Antibody Fv variants against a PTS sugar transporter subunit IIB

The target was PTS sugar transporter subunit IIB from Actinomycetes: MKILTVCGMGIGTSILLKMNTEKALKALGASADVEASDIGSARGAARTVDIVLISHDLAEQLGDVPAKVIEIQNFLSVDEISQKLAPEV

The starting Fv (chains H: and L:, each numbered sequentially; target residues carry no prefix) was: VH: EVQLVQSGAEVKKPGESLKISCKGSGYDSDYIFIGWVRQMPGKGLEWMGIIHPPRSDIRYSPSFQGQVTISADKSITTAYLQWSSLKASDTAMYYCARLIIGLKSYELYWGQGTLVTVSS VL: DIVMTQTPLSSPVTLGQPASISCRSSQSLLSSDGSNGLSWLQQRPGQPPRLLIYKASNRFSGVPDRFSGSGAGTDFTLKISRVEAEDVGVYYCMQTKTKSATFGGGTKVEIK

This is the structural model for those sequences.
Amino acid sequence: MKILTVCGMGIGTSILLKMNTEKALKALGASADVEASDIGSARGAARTVDIVLISHDLAEQLGDVPAKVIEIQNFLSVDEISQKLAPEV
Amino acid sequence: EVQLVQSGAEVKKPGESLKISCKGSGYDSDYIFIGWVRQMPGKGLEWMGIIHPPRSDIRYSPSFQGQVTISADKSITTAYLQWSSLKASDTAMYYCARLIIGLKSYELYWGQGTLVTVSS
Amino acid sequence: DIVMTQTPLSSPVTLGQPASISCRSSQSLLSSDGSNGLSWLQQRPGQPPRLLIYKASNRFSGVPDRFSGSGAGTDFTLKISRVEAEDVGVYYCMQTKTKSATFGGGTKVEIK
């Protein structure tokens, strides 16, 4: 399973979303490859992943992609990410 | 305490290697990033790259990809900027910057700078 | 990369008078949460940069209220309501919307 994280509200926010997604996966007892991307690269990268976790403010810019798209309101909330990932893992 | 202390000034020759350091104190957090900024003599600021020390996740500016190595000690108090082979054009002041990102907070602090002089 | 263009390059100002610095980005810095990824930095002679303003208009801790930021999207302004001797230096805008931050070319503020 491959997950792409996309957040661009500042330098490093995609990396923070990646880190918190990895924490959420551990809490769920699940395993996945997690990679962070910027919005400019995300549409192309999304072709090779199963899930895109994207900040709410960027979701419209992503457009249509073949992966499952999950919008995250609070990229610092491991609880939100866990709840939204649980059905998919 | 939020203070960044950089290693001292360096005088080097072209072709030599160099590793400079940026040591933080006070906070230890998953939400700390260390960035590196170059300022050539009499010029503006240039972003070189950033590291997330807890995960060793590194992002380079395109202009610096492959030109330098950014790293950190896993103790997360020290970040490094490293050249395998210095050029005279690397003569500059190098700043580290500590970025702390929260939902409502944004903190950016700067080291004192490390002057690197590469004489041809 | 997002190109940041600052004007003027130099701003000689009479002590106690206002100064205004403009910054324009090649792409919108606006996020859907209404914030803009634009910071203002000050670099006094011989010193490292320091943060003045983040998210276009938020004054960082310890920054005097004579500094204010405004603007959105692609056009941003830093204002100093009354320039003091300690305000001499170079001011940079910095975009932080993308993973590869970029700086404006700088504006030198000096007392004439």

All structures and outcomes here were computed, and none was tested by experiment.

The first mutant, H:R55V/L:S32K/L:T96W, scored far below the starting design, which remained the reference. H:R55 in CDR-H2 had lain against M19 and formed a salt bridge with E22, L:S32 in CDR-L1 had hydrogen-bonded to the backbone of D57, and L:T96 in CDR-L3 had held I11 through packing and a main-chain hydrogen bond. The mutant could not be placed reliably on the target. Lost charge pairing or crowding by the larger light-chain residues may have been responsible, but no edit could be singled out.

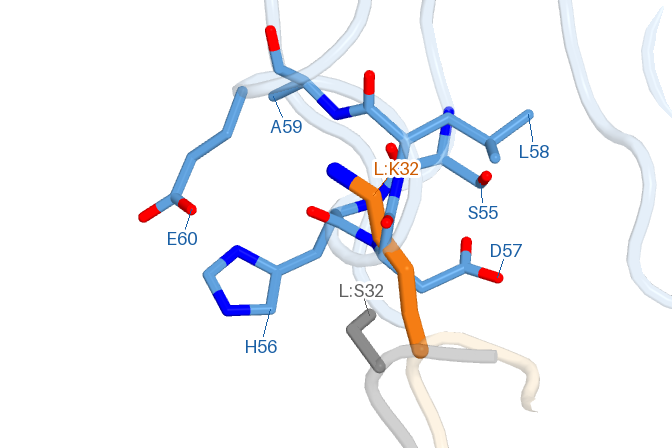
L:S32K, laid onto the reference pose near S55 to E60, with the old side chain in gray, the new one in orange and target residues in blue. Here and below, any dashes link polar atoms that lie close in one sampled model; a bond that most other predictions lack is treated as absent in the text.

With H:Y31F/H:D57Y/L:D33Y, predicted affinity decreased. In the reference, H:Y31 in CDR-H1 touched L16, M19 and L76, H:D57 in CDR-H2 met I15 and paired with K18, and L:D33 in CDR-L1 rested on M9. The edits removed a hydroxyl and exchanged two small acids for bulky rings, giving up the charge that complemented K18. No dependable pose emerged to show which change mattered.

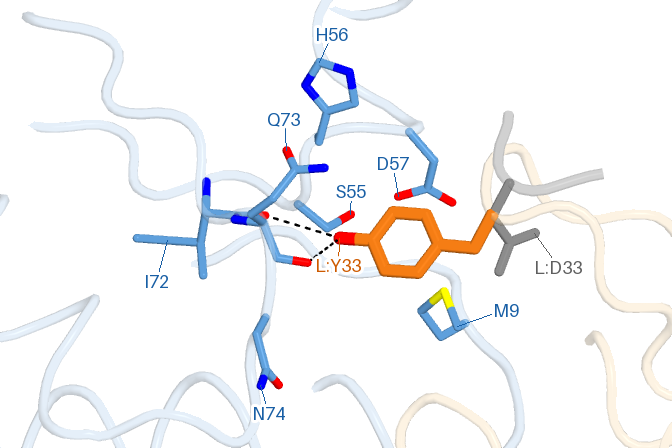
L:D33Y, with M9, D57 and N74 among the surrounding target residues.

H:D30E, in CDR-H1, was predicted to be deleterious. The aspartate had contacted M19 and made a salt bridge with K23, both on the target helix running from T13 to K23. Glutamate kept the charge and added a methylene, so reach may have mattered here, although the mutant's placement was too uncertain to confirm that.

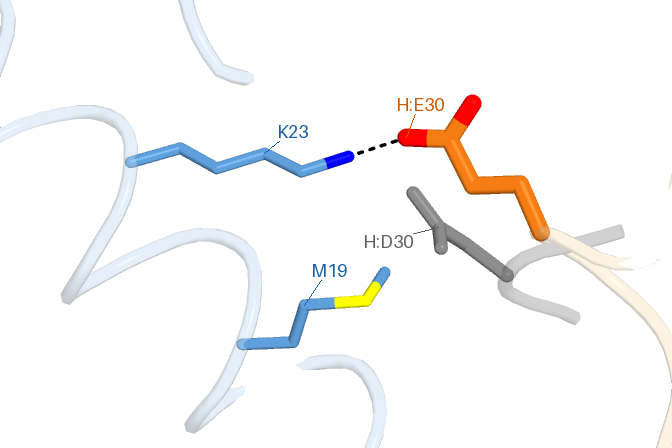
H:D30E beside M19 and K23.

The CDR-H3 edit H:I101T was predicted to destabilize the complex. Isoleucine had packed against T13 and L16 near the start of that helix. Threonine is also branched but is smaller and polar, and probably covered this patch less well. Its own contacts could not be modelled with confidence.

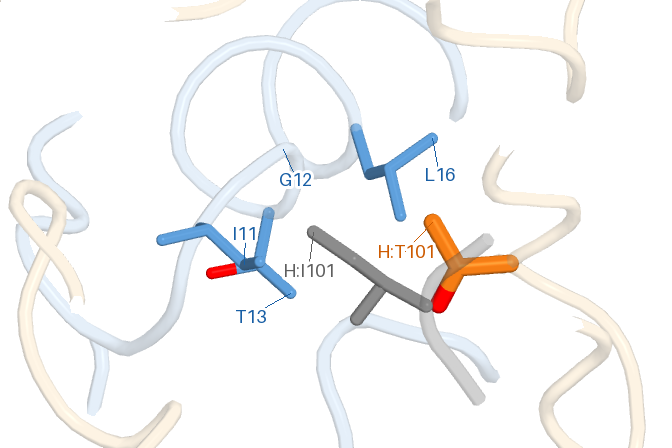
H:I101T with I11, G12, T13 and L16.

H:R59K, in CDR-H2, was predicted to be neutral and was not kept. Arginine had leaned on I15 while sitting close to the like charge of K18, whereas lysine made no consistent contact. The pose shifted: H:D57 lost I15 and its salt bridge with K18, while H:Y31 left L76 and gained hydrogen bonds to N20 and K23. These gains and losses may have cancelled.

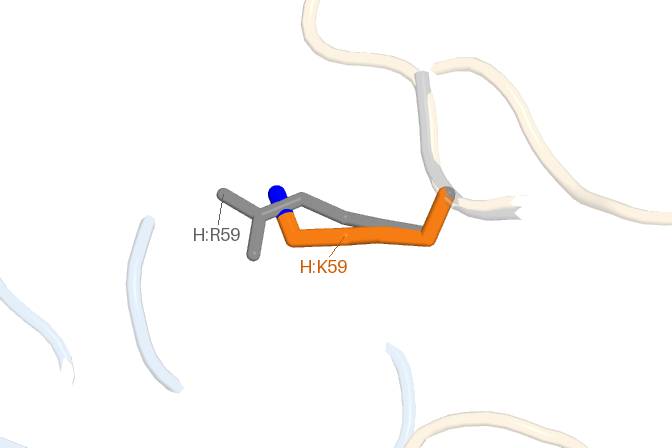
H:R59K, with the reference binder laid onto the new pose and no target residue near enough to draw.

H:L99F scored level with the reference, which stayed in place. This CDR-H3 position contacted I11, in the target's glycine-rich loop, with either side chain, suggesting room for a larger hydrophobic group. Elsewhere, the changes included a new main-chain hydrogen bond between L:K97 and G10 and loss of the salt bridge between H:D57 and K18.

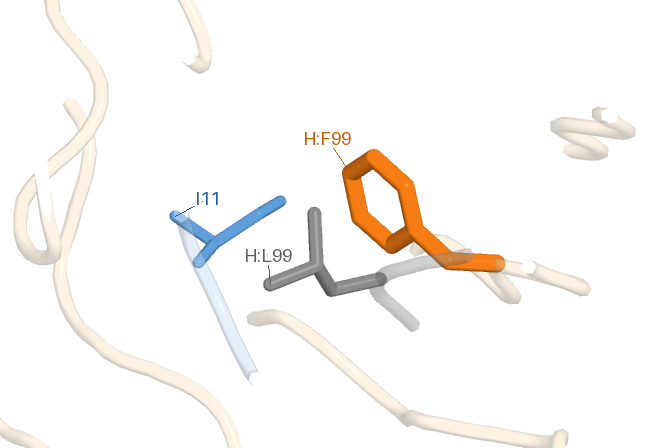
H:L99F next to I11.

Predicted affinity fell with L:A101T. The alanine, in CDR-L3, had also touched I11, and the mutant gave no trustworthy pose. A branched, partly polar side chain probably fitted poorly where a methyl group had sufficed, so this side of the pocket around I11 seemed less forgiving than the side formed by H:L99.

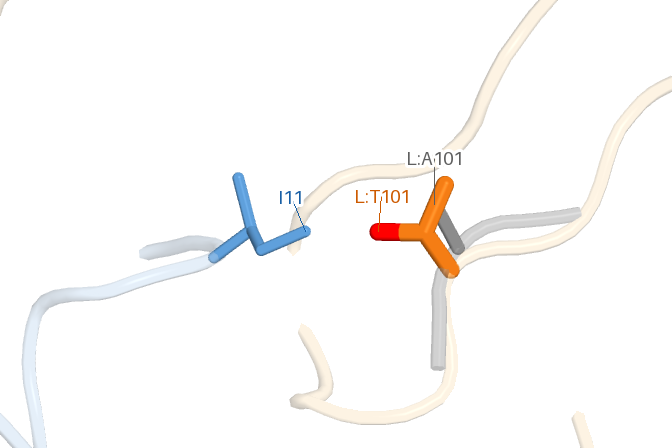
L:A101T next to I11.

L:S32Y scored below the reference. Serine had sat against D57 and hydrogen-bonded to its backbone. Tyrosine carries its hydroxyl much farther out and might have been unable to reproduce that close approach, but the complex was too uncertain to show where the ring went.

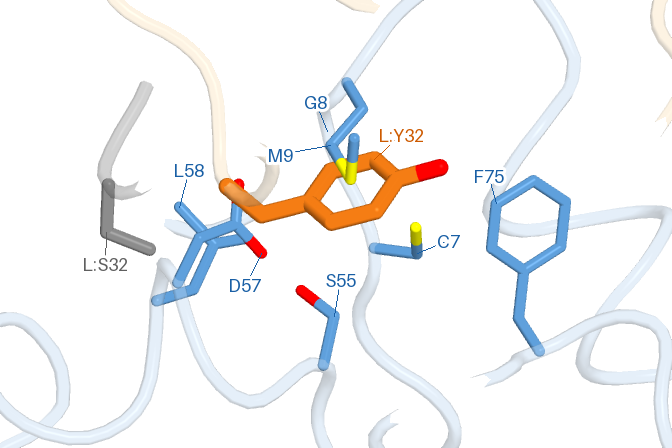
L:S32Y laid onto the reference pose, near G8, M9, S55, D57 and F75.

H:D57E left predicted affinity essentially unchanged and was not carried forward. Glutamate preserved both the contact with I15 and the salt bridge with K18, which may explain why the extra methylene was tolerated here. CDR-L3 gained main-chain hydrogen bonds to G10 and I11, while H:Y31 lost L76 and H:H52 lost M19.

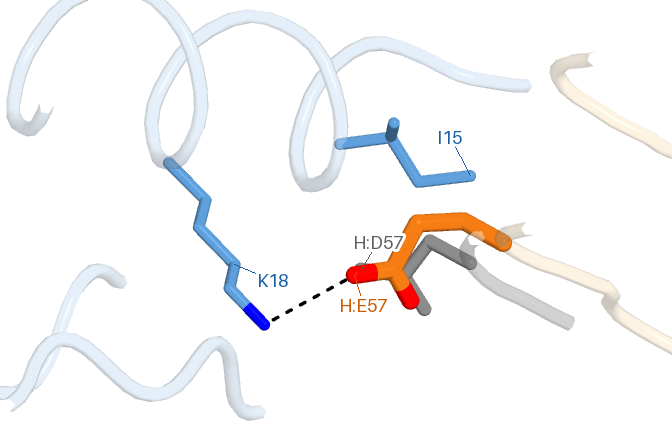
H:D57E with I15 and K18.

H:F33L increased predicted affinity, and this mutant became the reference. The CDR-H1 phenylalanine had spanned G12, I15 and L16, whereas leucine touched only L16. Nearby, however, H:Y31 now packed against N20 and hydrogen-bonded to it. The smaller hydrophobic residue may have let the loop settle better along the helix, even though its own footprint shrank.

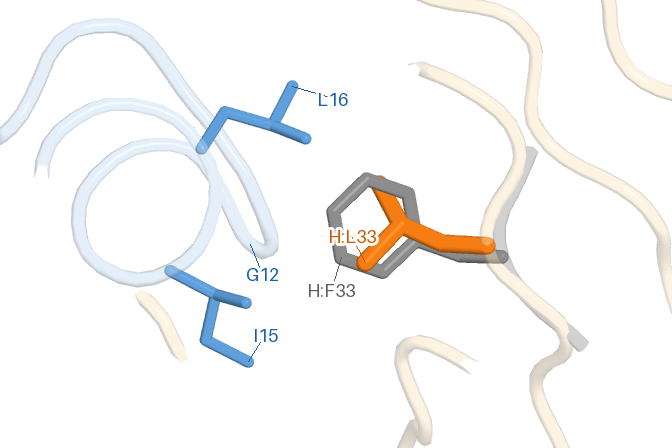
H:F33L with G12, I15 and L16.

On this new background, L:S32Y was predicted to be neutral, and serine was retained. Both residues rested against D57, and the mutant lost a contact between H:L103 and N74. Serine in this reference already lacked its hydrogen bond to the D57 backbone, so there was perhaps less to lose than when the same edit was made in the starting design.

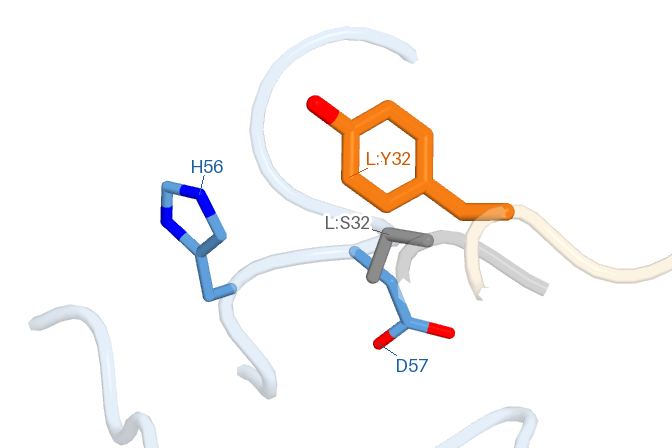
L:S32Y beside H56 and D57.

H:D30P/H:Y31W/H:I101M was predicted to be strongly deleterious. All three original residues had faced the helix: H:D30 paired with K23, H:Y31 hydrogen-bonded to N20 amid its hydrophobic contacts, and H:I101 touched L16. Proline removed the charge and restricted the backbone, tryptophan replaced the phenol with a larger ring, and methionine added flexibility. With no reliable pose, their contributions could not be separated.

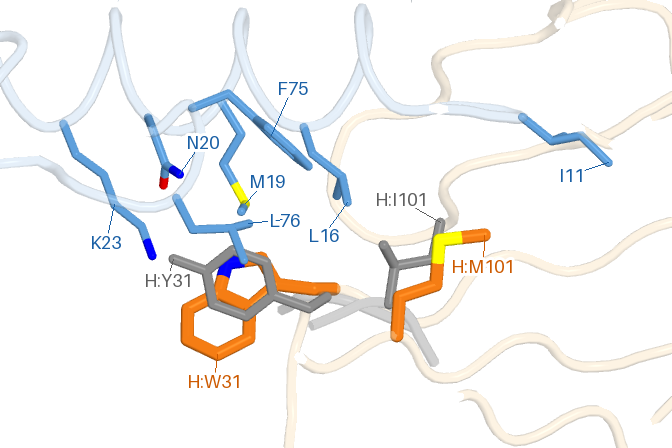
H:Y31W and H:I101M laid onto the reference pose, near L16, M19, N20, F75 and L76.

H:R59K, now made alongside the retained H:L33, scored below the reference. Arginine had packed against I15, which lysine only grazed, although H:I101 gained a contact with T13. The longer arginine, with its flat guanidinium group, may have covered I15 better. Since the same edit had been neutral earlier, the value of that cover apparently depended on the surrounding pose.

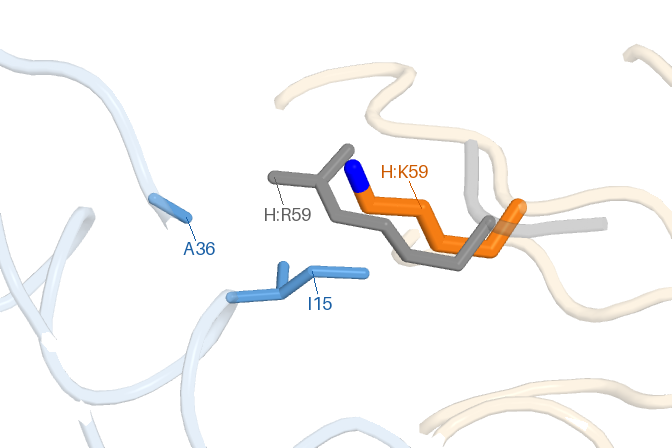
H:R59K with I15 and A36.

A large decrease in predicted affinity followed H:D30T/H:Y31F/H:R55L. Together these edits removed the groups that had formed salt bridges with K23 and E22 and the hydrogen bond to N20. All three original residues had also surrounded M19. The mutant had no well-defined position on the target, and one plausible reading was that nonpolar packing could not replace so much polar pairing at once.

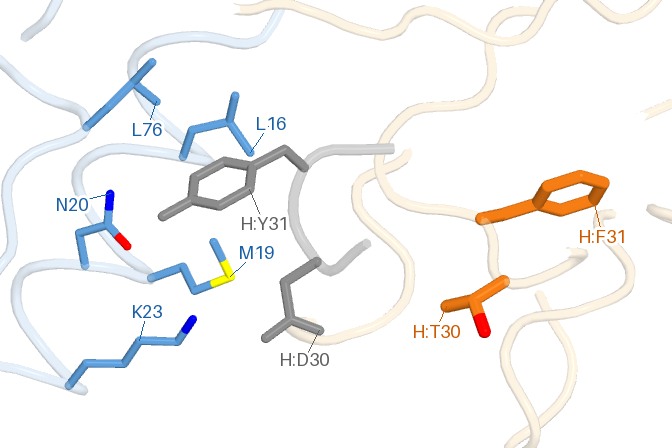
H:Y31F and H:D30T laid onto the reference pose, with L16, M19, N20, K23 and L76.

The single edit H:Y31L was predicted to destabilize the complex. Tyrosine had reached across L16, M19, N20 and L76, but leucine merely brushed L16 and L76 and offered no hydrogen bond to N20. New contacts from H:I101 to T13 and from L:S32 to D57 did not compensate. The broad ring, its hydroxyl or both therefore seemed important.

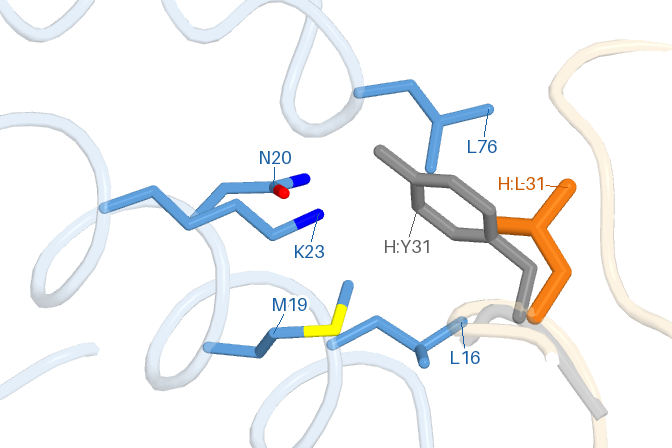
H:Y31L with L16, M19, N20, K23 and L76.

L:S31L, in CDR-L1, scored far above the reference and replaced it, with H:F33L retained. Serine had only skimmed G8, M9 and D57, whereas leucine packed against M9, a good chemical match for a nonpolar side chain. Its neighbour L:S32 exchanged packing on D57 for a main-chain hydrogen bond with G8, H:R59 formed a salt bridge with E35, and H:I101 reached T13. The gain probably reflected both better burial of the methionine and these adjustments.

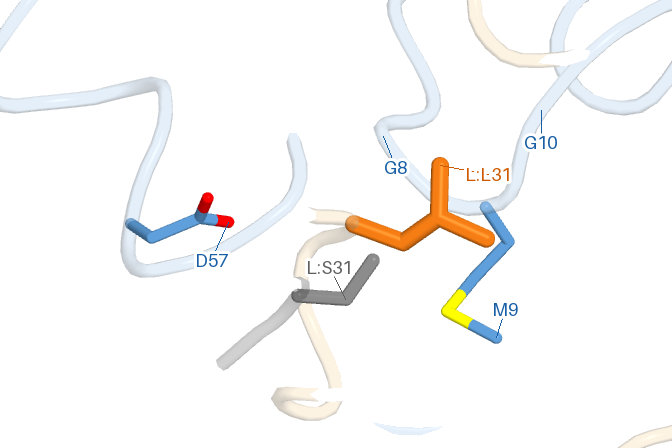
L:S31L with G8, M9, G10 and D57.

L:T98D made no appreciable difference to predicted affinity and was not kept. This CDR-L3 threonine had only a glancing contact with I11, and aspartate stayed similarly marginal beside G10 and I11. The salt bridge between H:R59 and E35 disappeared without evident cost, suggesting that it had contributed little.

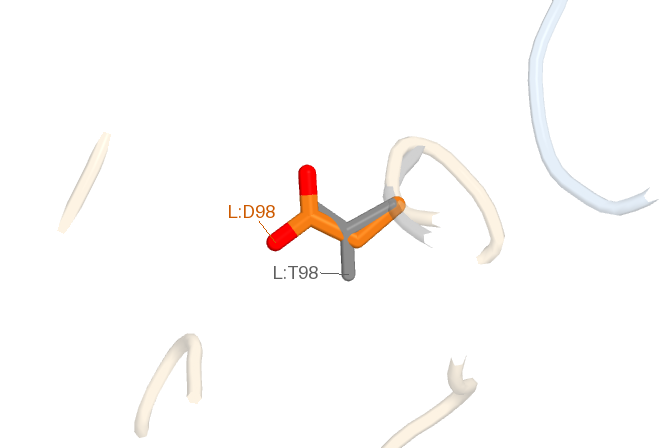
L:T98D, with no target residue near enough to draw.

H:I32Y/H:R55T/L:K99D was predicted to be beneficial and became the reference. In CDR-H1, H:Y32 lightly touched L16, where isoleucine had made no lasting contact. H:T55 kept M19 but gave up the salt bridge with E22, and in CDR-L3, L:D99 traded the lysine's salt bridge with D38 for a hydrogen bond to the G12 backbone. A carboxylate generally suits the exposed amides at the start of a helix, which may have helped. H:L99 gained I11 and H:I101 gained F75, while H:L33 lost L16 and the salt bridges to K23 and E35 also went. The improvement could not be assigned to any one edit.

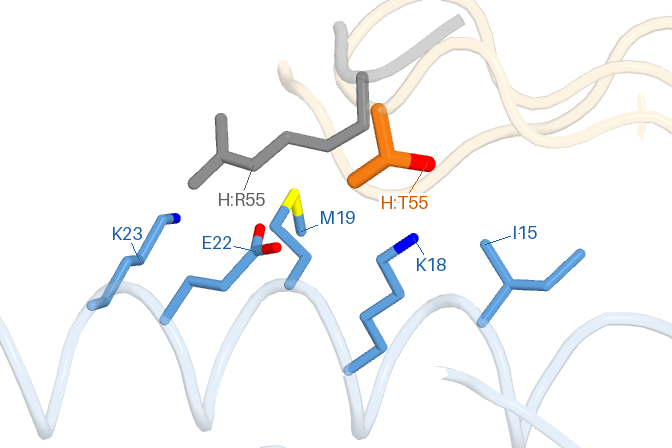
H:R55T with I15, K18, M19, E22 and K23.

The best design overall carried H:I32Y/H:F33L/H:R55T/L:S31L/L:K99D, scored far above the start and had a confidently predicted interface: VH: EVQLVQSGAEVKKPGESLKISCKGSGYDSDYYLIGWVRQMPGKGLEWMGIIHPPTSDIRYSPSFQGQVTISADKSITTAYLQWSSLKASDTAMYYCARLIIGLKSYELYWGQGTLVTVSS VL: DIVMTQTPLSSPVTLGQPASISCRSSQSLLLSDGSNGLSWLQQRPGQPPRLLIYKASNRFSGVPDRFSGSGAGTDFTLKISRVEAEDVGVYYCMQTKTDSATFGGGTKVEIK

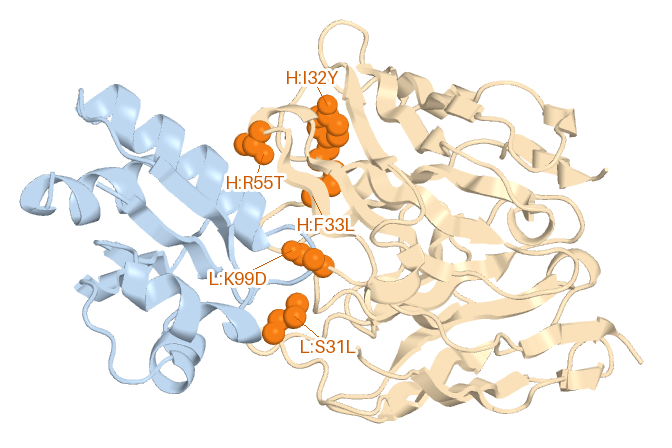
The whole final complex, with the target in pale blue, the binder in pale orange and side chains that differ from the start as orange spheres.

Taken together, the predictions favored a binder that covered two adjoining hydrophobic features, the loop bearing M9 and I11 and the helix face of I15, L16 and M19. At the loop, leucine at L:31 against M9 gave the largest single-edit gain. I11 was enclosed by H:W47, H:I50, H:L99 and L:T96, with phenylalanine tolerated at H:99 and alanine preferred to threonine at L:101. The loop's backbone supplied polar anchors, with hydrogen bonds from G8 to L:S32, I11 to L:T96 and G12 to L:D99.

Along the helix, the predictions favored tyrosine at H:31 for packing and a hydrogen bond to N20, leucine over phenylalanine at H:33, and isoleucine over threonine at H:101. H:H52 lay across the hydrophobic face, and H:L103 extended the interface to N74 and F75. Either acid served at H:57 opposite K18, whereas aspartate was preferred to glutamate at H:30, and arginine was the safer choice at H:59 beside I15.

The changes to avoid, by these predictions, were shrinking H:Y31, making H:101 polar and replacing the polar groups at H:30, H:31 and H:55 together. Bulk at L:32 was neutral at best. Salt bridges alone were a poor guide, since the best design did without those to E22, K23, E35 and D38, and higher predicted affinity seemed to come more from well-fitted hydrophobic side chains supported by hydrogen bonds.